The target is an MmcQ/YjbR family DNA-binding protein from Lacibacter luteus: MISNKDFCAMLLSFAEVKEEPHFDKRSFRVKKKIVATLDELNQTACVKLTATEQSVYCLIDETIIKAVPNKWGLQGWTFIYLKKIKKNLLYDVIVSSYCSVAPRSLAQQYLK

The starting binder is an antibody Fv: VH: EVKLVESGGDLVKPGGSLKLSCAASGFSLSDYRISWVRQTPDKRLEWVATINADVSDTYYPDSVKGRFTISRDNAKNTLYLQMSSLKSEDTAMYYCARTLLVTSITIGYWGQGTTVTVSS VL: DIELTQSPSSLTVTAGEKVTMSCKSSQSLLDKKFNDNLLTWYQQKPGQPPKLLIYWASNRLSGVPDRFTGSGSGRDFTLTISSVQAEDLAVYYCQNSLKLPITFGAGTKLELK

Folding the sequences together gives this model.
């Protein structure tokens, strides 16, 4: 289980990630692109993954990591249920999302 | 769908050279750690090379260091293993292997392999 | 280098029996940053490449039958098949997933009578 506080701390630990409001949710962005959003009430994060990575993470545990059910899911948006996910898997998913949207010069430090 | 297809395995004499290829599809090679792992005739699995994702750092065990070179062509999404000074001990099925996760060395995806035989 | 010792080297059992096999590591596989044991189990059927079964000691990949259970911590790990089926005939390998160099156990061959 990952608390909202620990989720935010993890996101802000990534290079040049800033928090901004996103309607009724919190968003974490690099160079204005969304890495993740947080729905605090439901303890659910949403991240953007490539289509292949979305498939891979859903294969690991579809009860914890699940594509958004509409057109946003087809574009790579993926729910993460913070009550169920382990910290190590969450970190890996965030690295994947960050690297999909960040400039390569920032992303490469996470791909060693 | 993640897919890895090896090619280039052959019969080679000791001291010879051979270049293996691995065509990747369903993901970009520049985003993942990719490895070559071989399976010897006694069925043991042995790691032989890794190339890091977007950085060209390469890693080898002592058994092949200086003789094998892993490389990739990101434009062709193809991984290579250049082998030289081949020995009978290098006889194996060579697998191209991608990690399951971005931050892990757990191998999640294997190709079908290509056979290298080093014999006089 | 982390050495992995698998035992036994082979097993012959009757379908439906419970099977237990061991993987022992020369060093702890505990990743203290995340408190996970980074050991992986593979199944390799004849003529096929290895297939991932269990990651981080105890987590089944989706689609792996419930009869497969990974357990253990630190240096001592176990793969258990609660009721062996004919399709489980394979060699089972463990992998150090903690650090380079990547190392594998020698395998445990499972056969049915």
């Amino acid at each position: 289980m990952i608390s909202n506080k620990d989720f935010c701390a993890m996101l802000l630990s990534f290079a040049e990630v800033k928090e901004e409001p996103h309607f009724d949710k919190r968003s974490f962005r690099v160079k204005k692109k969304i890495v993740a959003t947080l729905d605090e009430l439901n303890q659910t994060a949403c991240v953007k993954l490539t289509a292949t990575e979305q498939s891979v993470y859903c294969l690991i545990d579809e009860t914890i990591i699940k594509a958004v059910p509409n057109k946003w899911g087809l574009q790579g948006w993926t729910f993460i249920y913070l009550k169920k996910i382990k910290k190590n898997l969450l970190y890996d998913v965030i690295v994947s999302s960050y690297c999909s949207v960040a400039p390569r010069s920032l992303a490469q430090q996470y791909l060693k | 769908e993640v897919k890895l297809v090896e090619s280039g395995g052959d019969l080679v004499k000791p001291g010879g050279s051979l270049k293996l290829s691995c065509a990747a599809s369903g993901f970009s090679l520049s985003d993942y750690r990719i490895s070559w792992v071989r399976q010897t005739p006694d069925k043991r699995l042995e790691w032989v090379a890794t190339i890091n994702a977007d950085v060209s750092d390469t890693y080898y065990p002592d058994s092949v260091k200086g003789r094998f070179t892993i490389s990739r062509d990101n434009a062709k999404n193809t991984l290579y293993l250049q082998m030289s000074s081949l020995k009978s001990e290098d006889t194996a099925m060579y697998y191209c292997a991608r990690t399951l996760l971005v931050t892990s060395i757990t191998i999640g995806y294997w190709g079908q392999g290509t056979t290298v035989t080093v014999s006089s | 280098d982390i050495e992995l010792t698998q035992s036994p080297s082979s097993l012959t059992v009757t379908a439906g029996e419970k099977v237990t096999m061991s993987c022992k590591s020369s060093q702890s596989l505990l990743d203290k940053k995340f408190n996970d044991n980074l050991l992986t189990w593979y199944q390799q059927k004849p003529g096929q490449p290895p297939k991932l079964l269990i990651y981080w000691a105890s987590n089944r990949l989706s689609g792996v039958p419930d009869r497969f259970t990974g357990s253990g911590s630190g240096r001592d790990f176990t793969l258990t098949i609660s009721s062996v089926q004919a399709e489980d005939l394979a060699v089972y390998y463990c992998q150090n997933s903690l650090k380079l160099p990547i190392t594998f156990g020698a395998g445990t061959k499972l056969e049915l009578k």

The site is mostly helical, taking in target T52 to I60, K86 to S96, and R104 to K112 near the C-terminus. Binder residues are marked heavy or light, and all others belong to the target. Numbering runs sequentially along each chain.

All structures here are models, and every effect on binding is predicted from them rather than measured. Each candidate is built from and compared with the template, the best design so far.

Q: What does heavy R98M + Y109F do to the starting design?

A: The pair is predicted to be neutral, so the template stays. Both old side chains only graze target V56, whereas heavy M98 packs against it and heavy F109 reaches L59. Contacts with R104 and Q108 disappear, perhaps offsetting the added nonpolar packing.

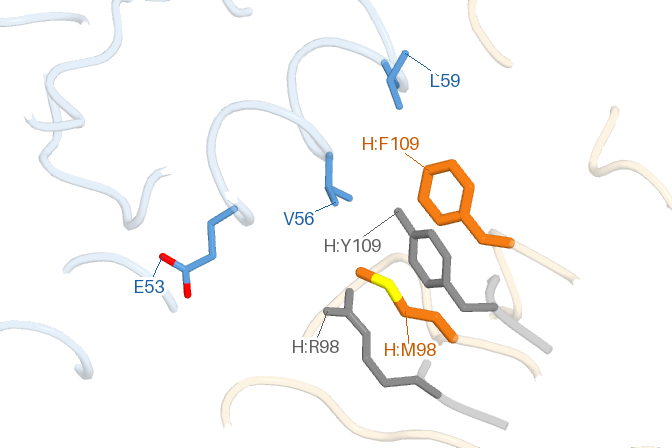
Heavy R98M + Y109F near target E53, V56 and L59, with old side chains gray, new ones orange and target residues blue. Dashes in these pictures mark polar contacts in a single prediction; the text counts only contacts that most of the models share.

Q: How does heavy L101S + light D31N + light L61R fare?

A: It ranks far worse, and no reliable complex emerges. In the template, heavy L101 sits among target Y57, I60, L89 and D92, while the two light residues merely brush N88 and I60. Putting a small polar serine in that largely hydrophobic patch is the likeliest cause.

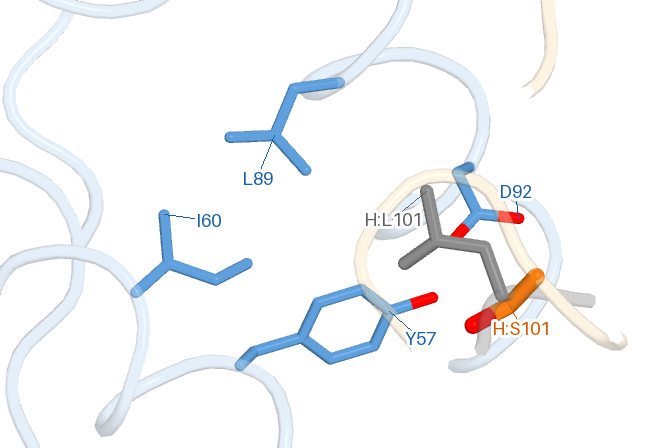
Heavy L101S with target Y57, I60, L89 and D92.

Q: What about heavy Y32W + heavy D54K + light L61F?

A: Predicted affinity falls. Heavy W32 spreads over target E53, V56 and Y57 but gives up the tyrosine's hydrogen bond to E53. Heavy K54 trades a salt bridge with R104 for one with E53, and light F61 finds no lasting contact. Heavy L101 also leaves I60, so the new contacts may come at the expense of the existing fit.

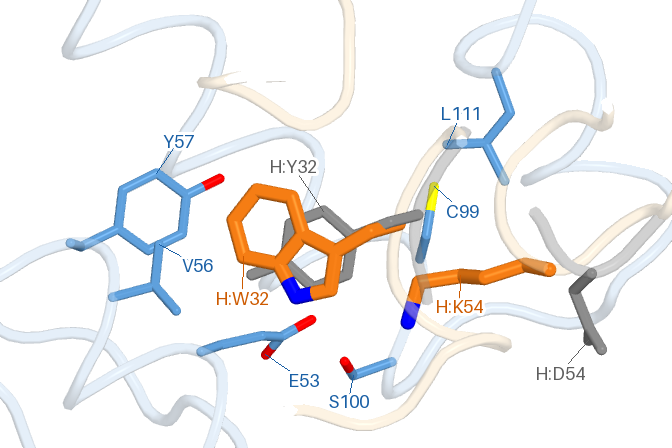
Heavy D54K + Y32W near target E53, V56, Y57 and L111, with the old binder laid onto the new pose.

Q: What follows from heavy D54G + heavy V102R + light N59S?

A: The candidate ranks better and becomes the template. Heavy R102 keeps the valine's backbone hydrogen bond to target D92, adding a salt bridge with E53 and a hydrogen bond to S96. Light S59 turns a glancing contact with K86 into a hydrogen bond. Heavy G54 gives up the R104 salt bridge, but its flexibility may help neighboring heavy A53 bond to the K112 backbone. No single swap can be credited.

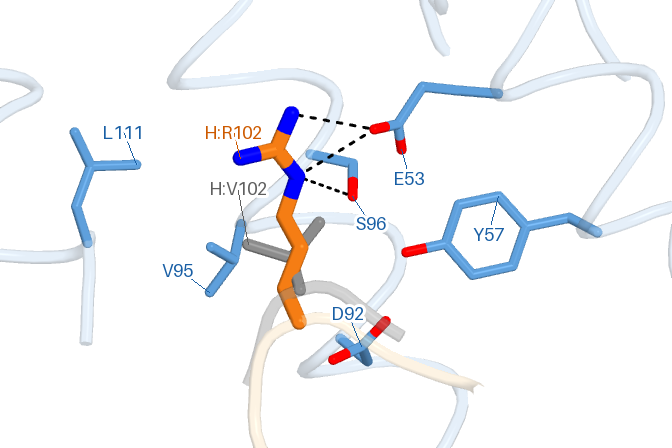
Heavy V102R with target E53, D92, V95 and S96.

Q: On this template, what does heavy D31E + heavy N52D + light D31S do?

A: It is computed to be strongly unfavorable. Neither aspartate at position 31 holds a steady contact, nor does light S31, but the longer heavy E31 brings negative charge close to target E53. Heavy D52 still rests on K112, though backbone bonds to K112 and L59 are lost. Charge repulsion plausibly contributes.

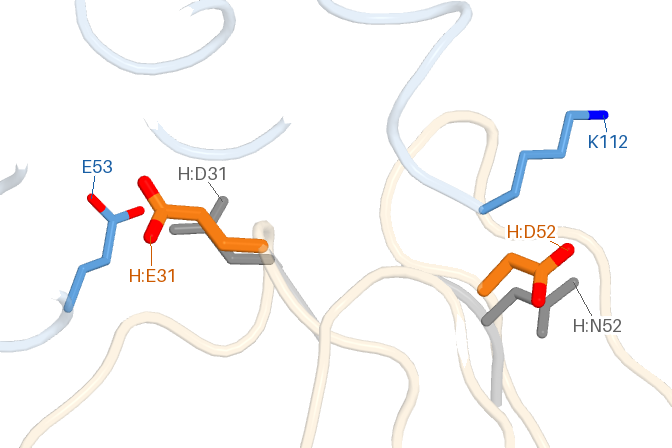
Heavy N52D + D31E with target E53 and K112.

Q: And heavy D31E + heavy Y32R + light D31S?

A: This combination ranks worse. Heavy R32 replaces a hydrogen bond to target E53 with a salt bridge, but heavy E31 again approaches that same acid. Contacts with T52, N88 and V95 also go. Repulsion could be masking any benefit of the arginine.

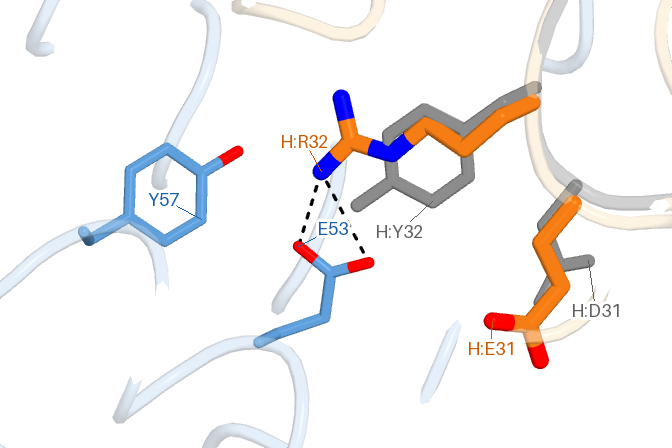
Heavy Y32R + D31E with target E53 and Y57.

Q: How does heavy R33F + R102W + T103S turn out?

A: Predicted affinity falls sharply, and the model cannot place the binder with confidence. In the template, heavy R33 lies against target K112, heavy R102 pairs with E53, and heavy T103 hydrogen-bonds to D92 while touching Y91 and V95. Tryptophan cannot form the salt bridge and serine lacks threonine's methyl group, but the damage cannot be assigned to one swap.

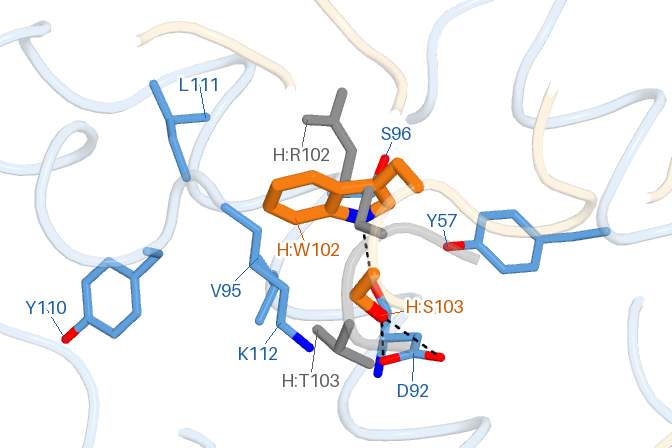
Heavy R102W + T103S with target Y57, D92, V95 and S96.

Q: What happens with heavy L101F + R102V?

A: The swaps are predicted to be harmless but bring no gain, and the template stands. Heavy F101 retains target I60, L89 and D92 while losing Y57. Heavy V102 keeps the backbone bond to D92 but drops the links to E53 and S96. The patch around L89 seems to accept another large hydrophobic residue.

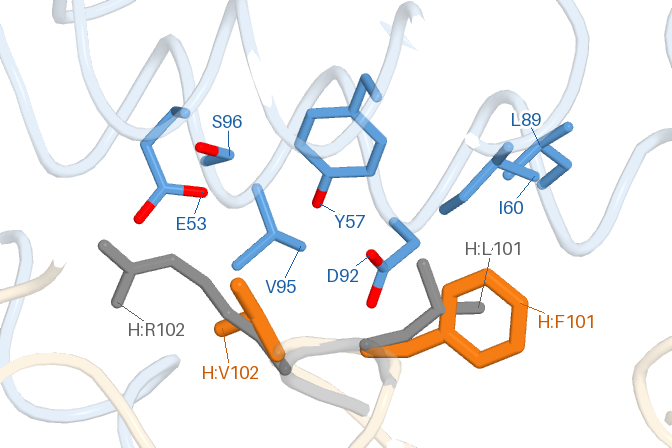
Heavy R102V + L101F with target E53, Y57, I60, L89 and D92.

Q: What is the effect of light Y55K + S62I?

A: It is predicted to be deleterious. The framework residue light Y55 packs against target I60, which the lysine hardly reaches. Light I62 touches L59, I60 and D61 but lacks the serine's backbone bond to L59. Heavy L101 loses I60 too, suggesting that this hydrophobic side chain ends up less well covered.

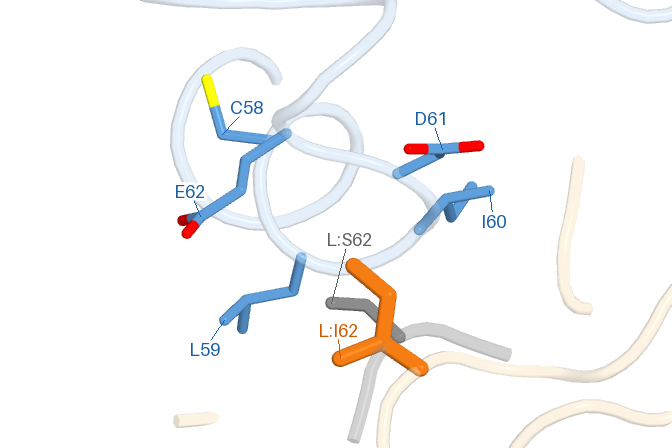
Light S62I with target L59, I60 and D61.

Q: Where does heavy L100Y + light K33R + light S59I land?

A: It ranks far worse. Heavy Y100 contacts target I60 as the leucine does, yet heavy L101 and light Y55 both lose it, possibly displaced by the larger ring. Light I59 has no hydroxyl to bond with K86, and light R33 loses the lysine's faint touch on Y91.

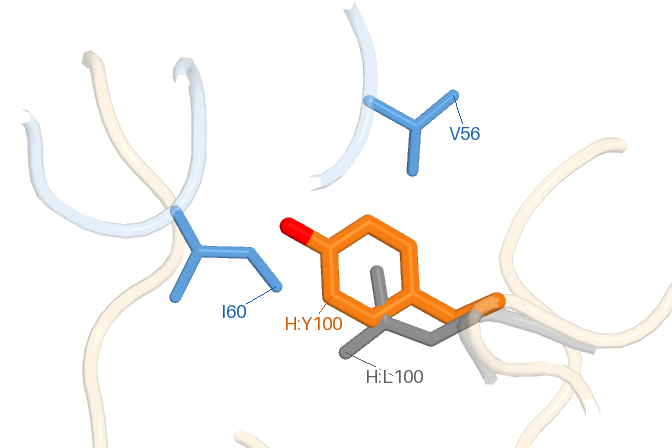
Heavy L100Y with target V56 and I60.

Q: What comes of heavy N52E + light W56R + light S62Y?

A: The set is predicted to be very harmful, leaving no trustworthy pose. In the template, heavy N52 meets target K112, light S62 meets L59, and light W56 covers K86, N88 and L89. Replacing that broad ring with a positive charge beside a lysine is one plausible cause.

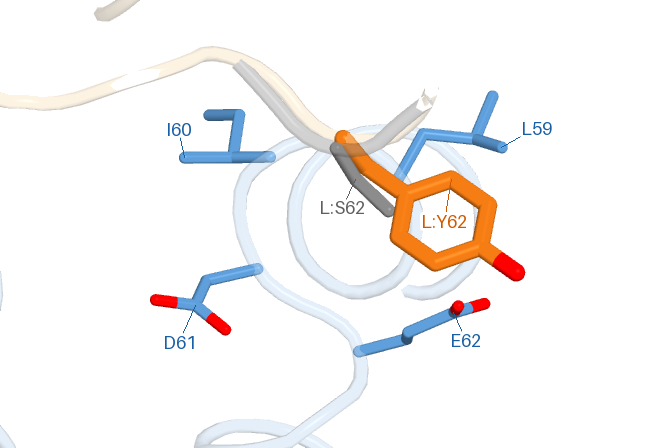
Light S62Y near target L59, I60, D61 and E62, with the variant laid onto the earlier design's pose.

Q: What does heavy N52Q + light S62P change?

A: Predicted affinity holds about level, and the template is kept. Heavy Q52 stays against target K112. Light P62 gives up L59 for I60, while heavy L101, light Y55 and light L61 all lose I60. The contacts do not explain why this costs so little.

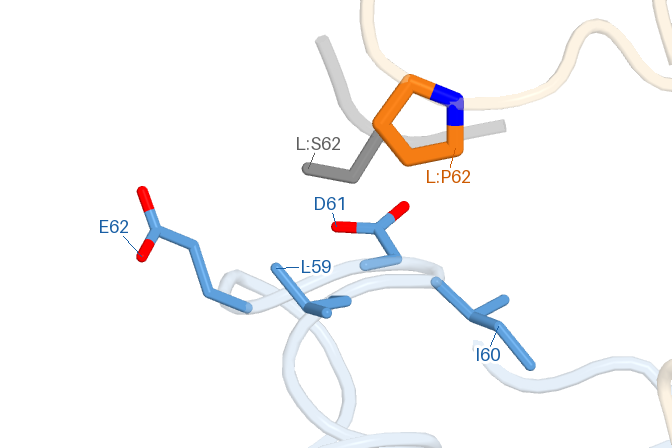
Light S62P with target L59, I60, D61 and E62.

Q: How about heavy L100Y + heavy L101R + light F34Y?

A: This ranks far worse, with no dependable binding mode. Both template leucines touch target I60, and light F34 lies across K87, N88 and Y91. Arginine at heavy 101 might pair with D92, but it would also push a charge toward I60 and L89, a probable mismatch.

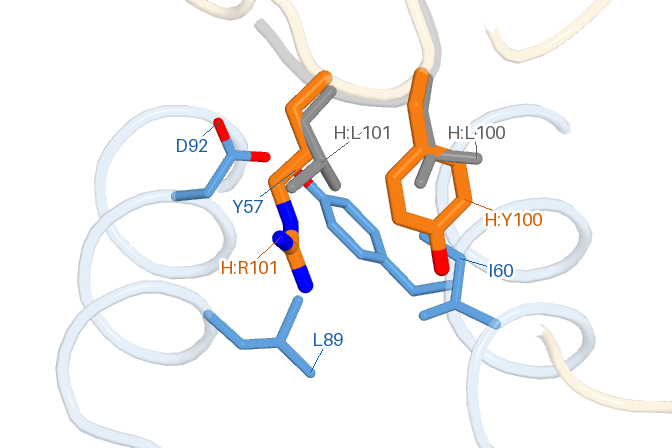
Heavy L101R + L100Y near target Y57, I60, L89 and D92, with the variant laid onto the earlier design's pose.

Q: What does heavy R33W + heavy L101K + light F34M give?

A: It is computed to be highly unfavorable, and the pose is again uncertain. The swaps replace the arginine on target K112, the ring on Y91 and the leucine on L89. Serine, arginine and lysine at heavy 101 each accompany a steep drop, while phenylalanine does not. That points to a need for hydrophobic bulk, although none is tested alone.

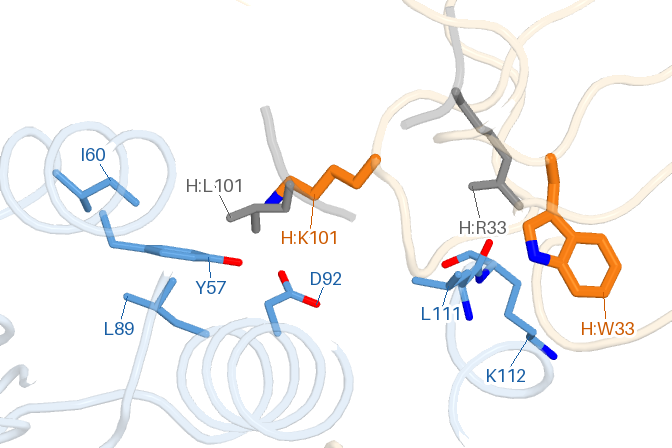
Heavy L101K + R33W with target Y57, I60, L89, D92 and K112.

Q: What is the result of heavy Y32R + R102V?

A: Predicted affinity rises, and this becomes the template. Heavy R32 turns the tyrosine's hydrogen bond to target E53 into a salt bridge, and heavy R98 now pairs with E53 too. Heavy V102 surrenders its own bridge to that acid but packs against V95 and S96, keeping the backbone bond to D92. Each swap appears earlier, with other partners, without a gain. Together they seem to divide the work, with arginine serving the acid and valine the helix surface.

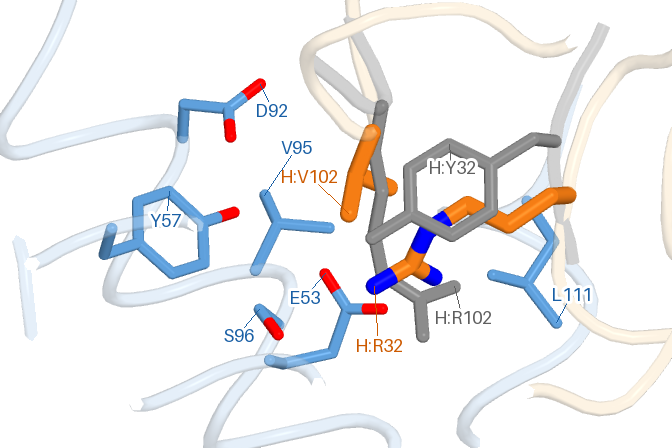
Heavy R102V + Y32R with target E53, D92, V95 and S96.

That candidate is the best overall and ranks far better than the start, with a confidently predicted interface. It carries heavy Y32R + heavy D54G + light N59S, with heavy 102 back at valine: VH: EVKLVESGGDLVKPGGSLKLSCAASGFSLSDRRISWVRQTPDKRLEWVATINAGVSDTYYPDSVKGRFTISRDNAKNTLYLQMSSLKSEDTAMYYCARTLLVTSITIGYWGQGTTVTVSS VL: DIELTQSPSSLTVTAGEKVTMSCKSSQSLLDKKFNDNLLTWYQQKPGQPPKLLIYWASSRLSGVPDRFTGSGSGRDFTLTISSVQAEDLAVYYCQNSLKLPITFGAGTKLELK

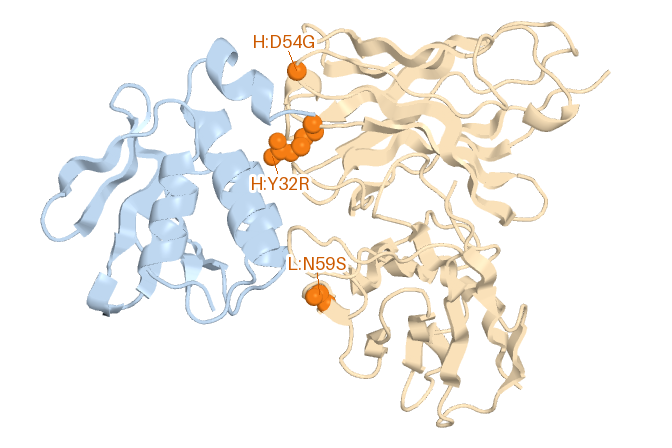
The final complex, with the target pale blue, the binder pale orange and side chains that differ from the start as orange spheres.

The predictions favor a hydrophobic center against this target. Heavy 101 needs a large nonpolar side chain, such as leucine, for the patch formed by Y57, I60 and L89, with heavy L100 and light Y55 helping to cover I60. Heavy V102 and T103 supply hydrogen bonds to D92 and compact packing on V95. The aromatic light F34 and W56 cover the stretch from K86 to Y91.

Around that center, the models prefer complementary charge. Target E53 takes arginines at heavy 32 and 98, while R104 pairs with heavy D31 and K86 with light D36. Glycine at heavy 54 and serine at light 59 belong to the favored design, though their separate contributions are unknown.

The predictions argue against polar or charged residues at heavy 101, tyrosine at heavy 100, glutamate at heavy 31 beside E53, and basic residues in place of light Y55 or W56. Because swaps always come in groups here, each of these warnings is an inference.